# Substitutions in a nanobody against the iron-binding protein IscA

Target, IscA from Gammaproteobacteria: MAITLTDTAAQRIRDFLDKRGKGIGLRLGVKPSGCSGMAYVMEFADELQDEDQVFEDKGVKLIIDPKSLLYLDGTELDYAKEGLNEGFKFNNPNEKDRCGCGESFTV

Starting nanobody, numbered sequentially rather than by an antibody scheme: QVQLVETGGGLVQPGGSLRLSCTASGFTFEDYSMNWVRQAPGKGLEWLSSIAAYDFGRLYADSVKGRFTISRDNAKNTLYLQMNSLQPDDTAVYFCAKGPSFLYGGEPDYWGQGTQVTVSS

All structures and binding outcomes here were predicted by computer, and none was measured.

## Step 1: F to L at position 102, L to W at 103

Relative to the template (the best design so far, here the starting nanobody), L102 and W103 made the predicted interaction neither stronger nor weaker. In CDR3, L102 lost target L26 but added a backbone hydrogen bond with target M42, while W103 traded target F90 for G87, F88 and E103. Gains and losses may have cancelled, and the template stayed.

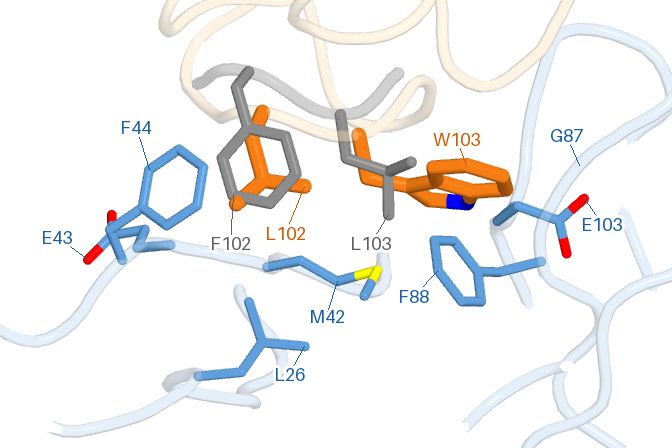
Binder L102 and W103 near target M42 and F88, with old side chains gray, new ones orange and target residues blue. Only one of the repeated predictions is pictured each time, with dashes for its possible hydrogen bonds; the description keeps to bonds found in a majority of the models.

## Step 2: D to E at position 55

With E55 in place, the modelled target was engaged about as well as by the template, which was retained. This CDR2 position lost its backbone hydrogen bond to target R12, so that bond appeared dispensable.

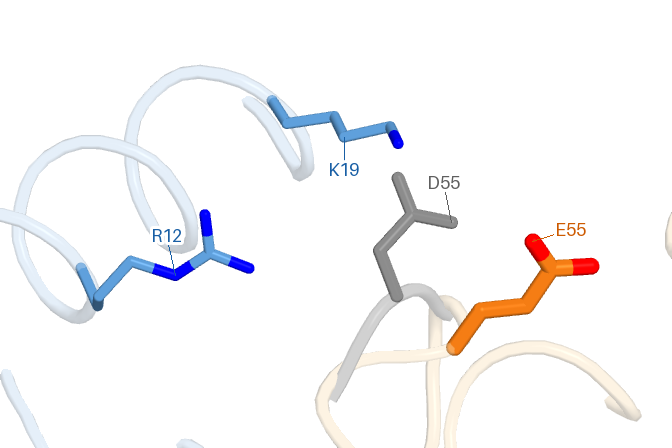
D to E at position 55, near target R12 and K19.

## Step 3: F to L at position 102, L to F at 103

With L102 and F103 present, the predicted grip held steady, and neither was kept. L102 again exchanged target L26 for the M42 backbone bond, while F103 kept target M42 and F90 and added F88. This largely hydrophobic patch seemed to accept either arrangement.

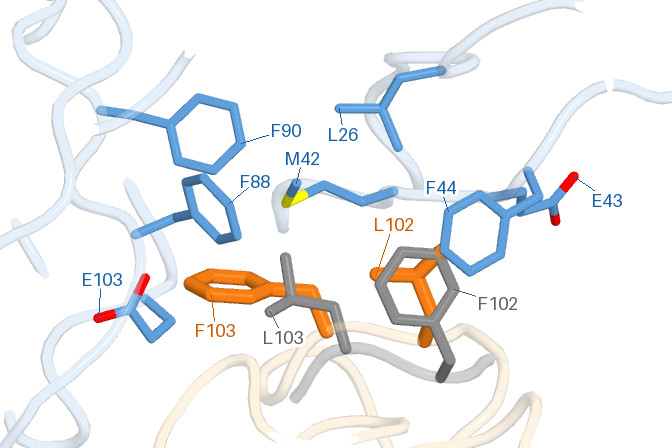
The L102 and F103 substitutions, near target M42, F44 and F90.

## Step 4: Y to I at position 54, R to L at 58, Y to S at 104

The predicted effect of I54, L58 and S104 on binding was neutral, so the template stood. I54 still touched target F16, and L58 preserved the main-chain bond with target E86, which needs no particular side chain. S104 lost the tyrosine's contacts with target E86 and E103, perhaps offset by a new salt bridge between binder D31 and target R20.

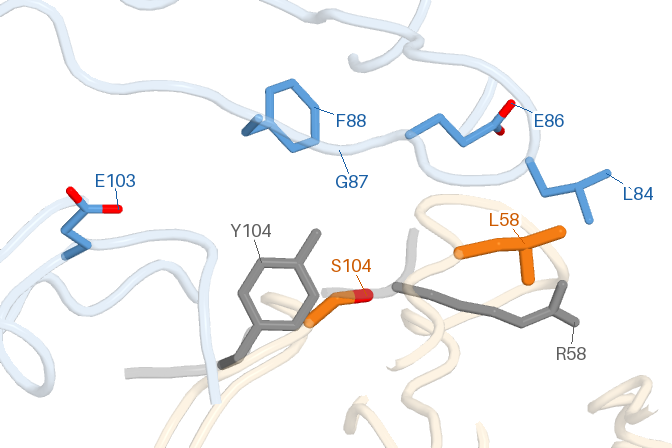
The L58 and S104 substitutions, near target L84, E86 and E103.

## Step 5: R to Q at position 58, P to S at 100

Compared with the template, Q58 and S100 made the predicted interaction stronger, and both were carried forward. In CDR2, Q58 kept the target E86 bond and added one to the backbone of target L84. In CDR3, S100 hydrogen-bonded to target K31, which proline had only grazed. Either new bond could have contributed.

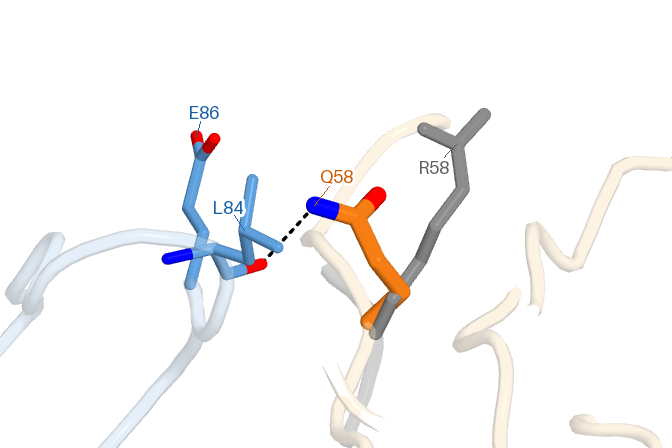
R to Q at position 58, near target L84 and E86.

## Step 6: G to N at position 57

With N57 in CDR2, predicted engagement was far worse than the template's, and the substitution was dropped. Glycine had lightly touched target Y79 and E86. The variant could not be placed reliably, so contacts gave no explanation.

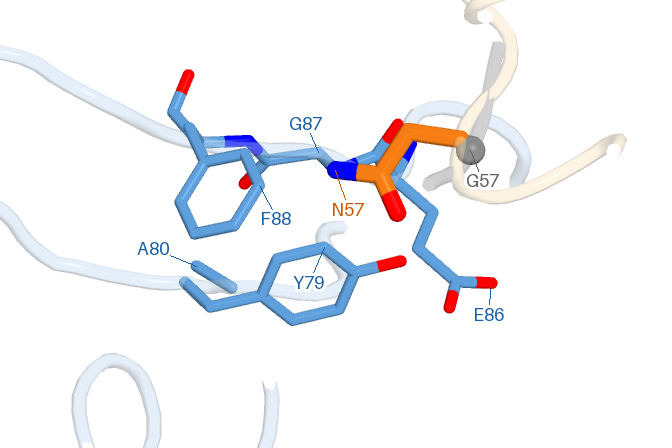
G to N at position 57, overlaid on the template's pose near target Y79 and E86.

## Step 7: S to K at position 100, F to G at 102, E to D at 107

Once K100, G102 and D107 were present, the predicted hold loosened, and all were discarded. K100 replaced the hydrogen bond to target K31 with a nearby like charge, and G102 gave up packing against target L26, M42, E43 and F44. Either could have hurt. D107, like the glutamate, made only glancing contact.

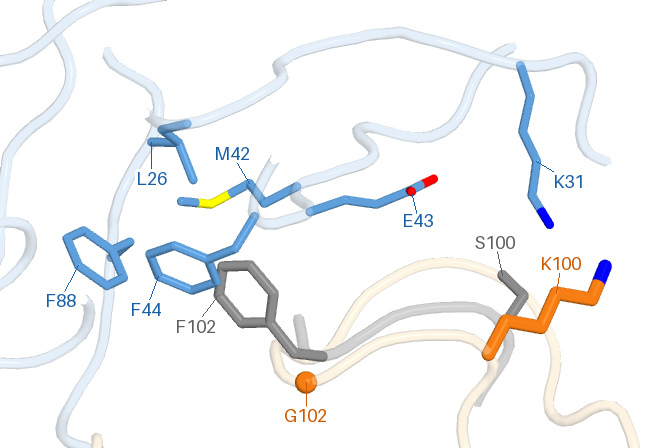
The K100 and G102 substitutions, near target K31, M42 and F44.

## Step 8: Y to I at position 54, F to N at 56, E to F at 107

The computed verdict on I54, N56 and F107 was strongly unfavorable, leaving the template unchanged. Binder Y54 had rested on target F16 and F44, and binder F56 on those plus R12, Y79 and F88. Polar asparagine probably suited that aromatic cluster poorly, but three substitutions and no dependable pose left the cause open.

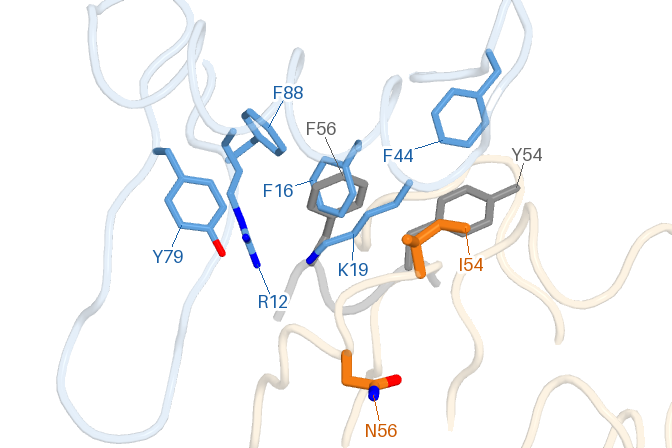
The I54 and N56 substitutions, near target F16, F44 and F88.

## Step 9: G to A at position 57

Against the template, A57 weakened the predicted interaction and was rejected. Again no trustworthy pose emerged. Since even a methyl group was costly, the position may need glycine's small size or backbone freedom.

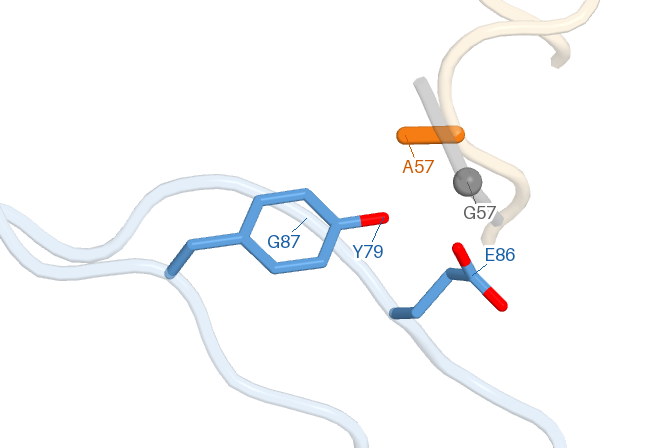
G to A at position 57, near target Y79, E86 and G87.

## Step 10: G to L at position 105

With L105 in CDR3, modelled engagement roughly matched the template's, and glycine stayed. Where glycine had skimmed target E103, leucine also brushed Y40, V41, M42 and F90. These contacts were all light, and others disappeared, including binder S100's bond to target K31.

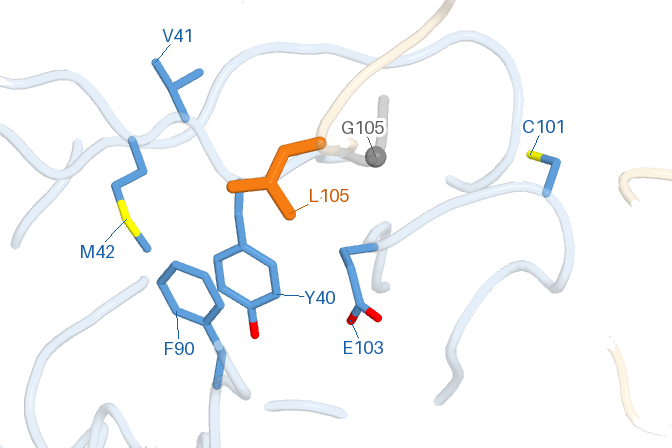
G to L at position 105, near target Y40, M42 and F90.

## Step 11: Q to I at position 58, F to P at 102

With I58 and P102 present, the expected hold slackened, and neither was adopted. Nonpolar I58 lost the hydrogen bond to target L84. P102 kept target M42 and E43 but no longer reached L26 or F44. Both losses plausibly mattered.

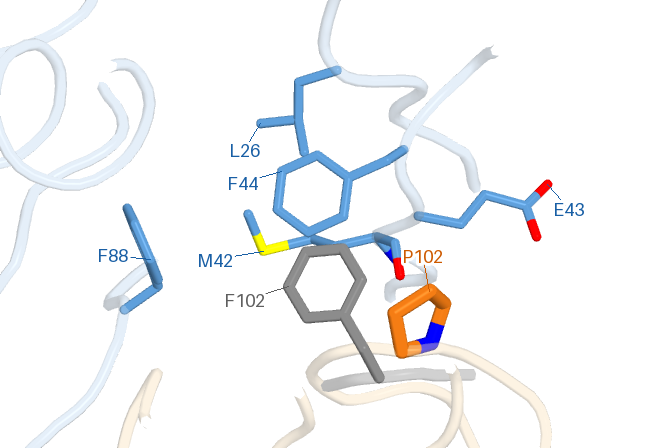
F to P at position 102, near target L26, M42 and F44.

## Step 12: F to V at position 56, G to H at 105

The prediction for V56 and H105 was unfavorable, so both were dropped. The smaller V56 kept target F16 and F88 but lost R12, F44 and Y79, and binder Q58 lost its bond to target L84. New packing of H105 against target Y40 and F90 apparently could not compensate.

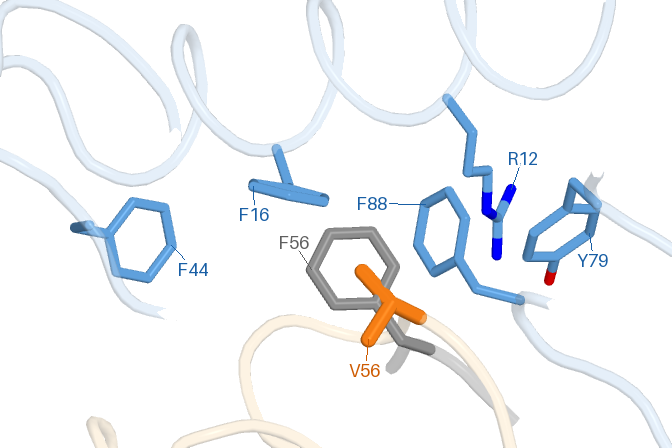
F to V at position 56, near target F16, F44 and Y79.

## Step 13: D to N at position 55, L to I at 59, Y to T at 104

N55, I59 and T104 left the predicted interaction about level with the template, which remained. N55 and I59 preserved contacts with target R12 and N85, respectively. T104 lost target E86 and E103, again suggesting that the tyrosine was expendable. Binder Q58's bond to target L84 also vanished without evident cost.

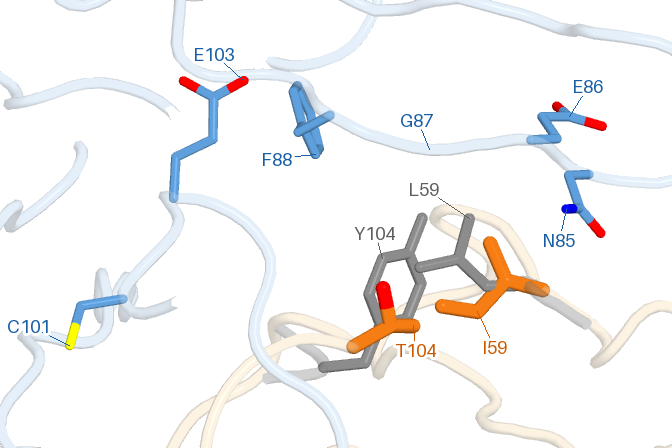
The I59 and T104 substitutions, near target N85, E86 and E103.

## Step 14: Y to F at position 54, F to L at 56, Q to N at 58

With F54, L56 and N58 in place, computed engagement fell below the template's, and none was kept. F54 retained target F16 and F44, but L56 shed the same contacts as valine had, and the shorter N58 missed target L84. This fitted a preference for a ring at 56 without isolating it.

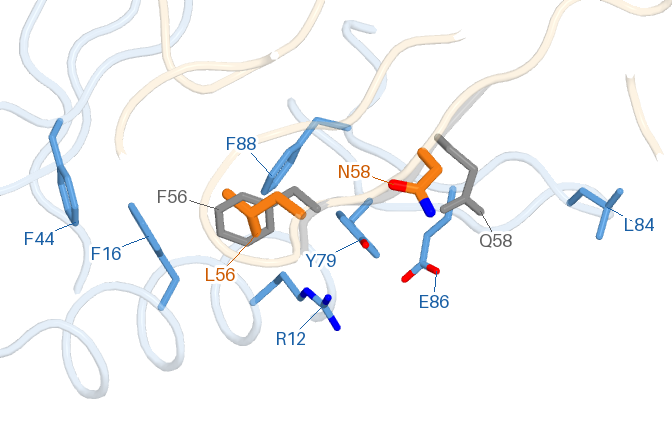
The L56 and N58 substitutions, near target F44, Y79 and L84.

## Step 15: S to D at position 100, Y to W at 104, G to R at 105

Given D100, W104 and R105, the predicted hold stayed much the same, and the template stood. D100 turned the hydrogen bond with target K31 into a salt bridge. W104's loss of target E86 and E103 possibly offset this, while R105 only grazed target C101 and T106.

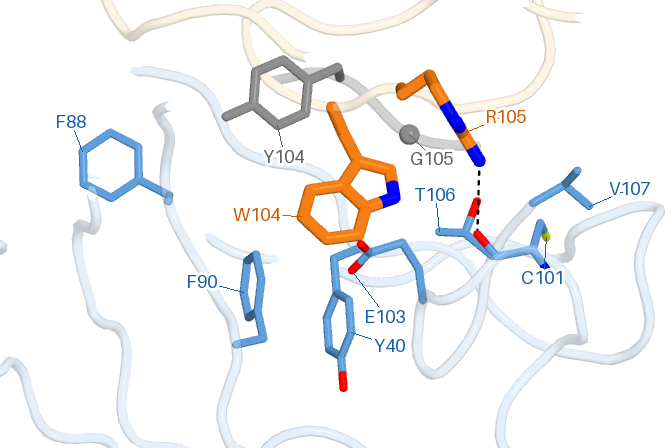
The W104 and R105 substitutions, near target F88, C101 and T106.

## Step 16: Y to L at position 54, F to E at 102

The computed call on L54 and E102 was unfavorable, and both were discarded. The pose shifted, and L54 left target F16 and F44. E102 kept target F44 and formed a salt bridge with R20 but abandoned L26, M42 and E43. A charge seemed a poor replacement for hydrophobic packing.

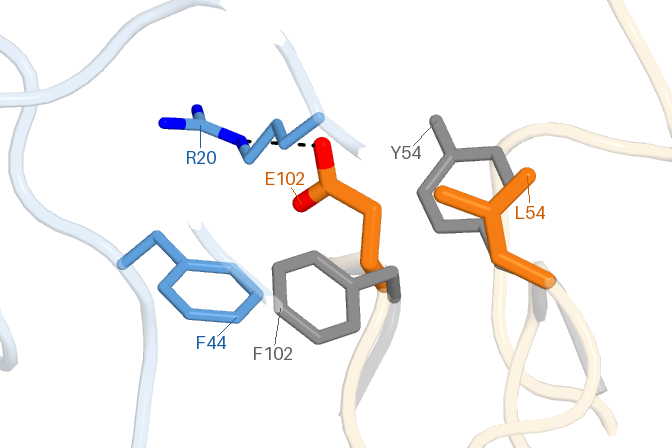
The L54 and E102 substitutions near target R20 and F44, with the template overlaid on the new pose.

## Step 17: G to N at position 57, L to Q at 59

Relative to the template, N57 and Q59 made the modelled interaction weaker and were rejected. In a shifted pose, N57 brushed target R12, Q59 only skimmed the target N85 that leucine had packed against, and binder F56 lost target F44 and F88. Replacing G57 may have disturbed how CDR2 sat.

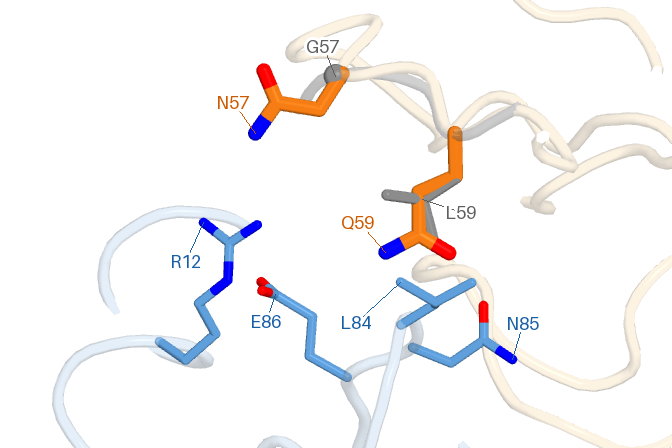
The N57 and Q59 substitutions near target R12 and N85, with the template overlaid on the new pose.

## Step 18: L to R at position 103

With R103 in place, predicted engagement improved, and this variant became the template. Arginine kept leucine's packing against target M42, F88 and F90, adding a hydrogen bond to the F88 backbone and a salt bridge with target E103. Its aliphatic stem apparently did leucine's job while its charged tip reached polar partners.

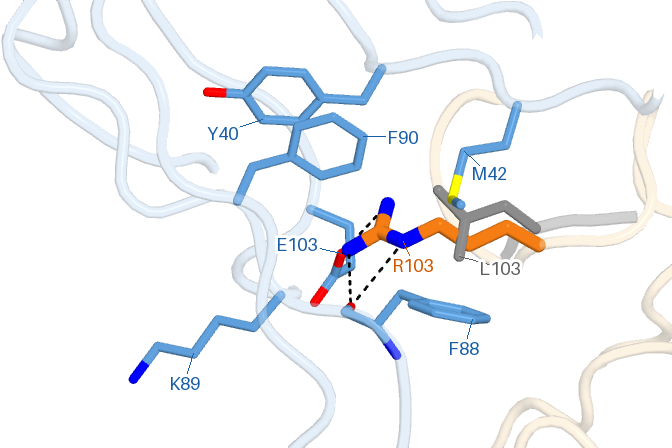
L to R at position 103, near target M42, F88, F90 and E103.

## Step 19: S to G at position 101, Y to G at 104, P to Y at 108

With G101, G104 and Y108 present, the predicted hold tightened, and all were kept. Each touched the target only lightly, and G104 lost target E86 and E103. Elsewhere, binder F102 gained a backbone bond with target M42, and binder W47 and E107 packed against target E103 and K31, respectively, though binder R103 lost its packing on target F88. The glycines may have let CDR3 settle differently, but no substitution was tested alone.

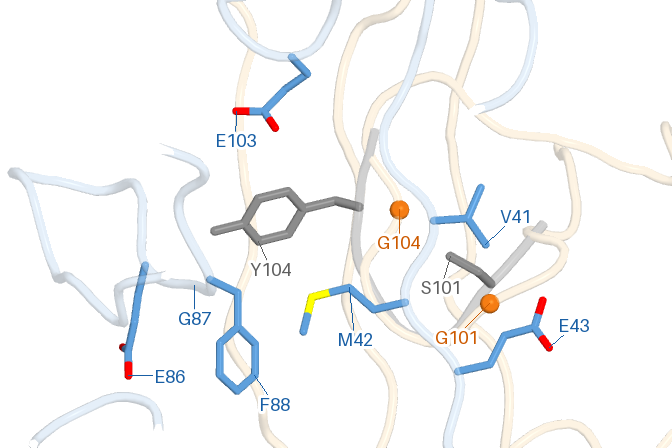
The G101 and G104 substitutions, near target M42, E86 and E103.

## The final design

Step 19 gave the best design, predicted to bind far better than the start. It carried Q58, S100, G101, R103, G104 and Y108.

Final sequence: QVQLVETGGGLVQPGGSLRLSCTASGFTFEDYSMNWVRQAPGKGLEWLSSIAAYDFGQLYADSVKGRFTISRDNAKNTLYLQMNSLQPDDTAVYFCAKGSGFRGGGEYDYWGQGTQVTVSS

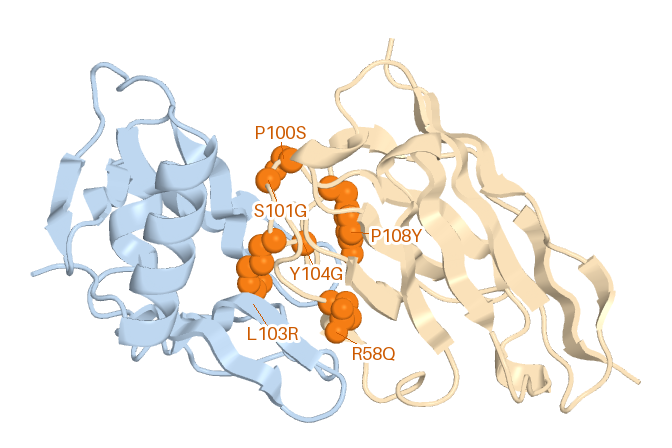
The final complex, with the target pale blue, the binder pale orange and substituted side chains as orange spheres.

## What IscA wants from a binder

In CDR2, the predictions favored aromatic F56 against target F16, F44, Y79 and F88, glycine at 57, and glutamine at 58 bonding to the target backbone. Binder L59, Y60 and K65 covered target L84 and N85.

In CDR3, they favored a sizeable hydrophobic residue at 102, serine or perhaps aspartate at 100 facing target K31, and arginine at 103 pairing with target E103. Position 104 needed no large side chain.

The predictions argued most directly against replacing G57. Combined substitutions also suggested avoiding smaller or polar residues at 56, glycine, proline or glutamate at 102, and a positive charge at 100.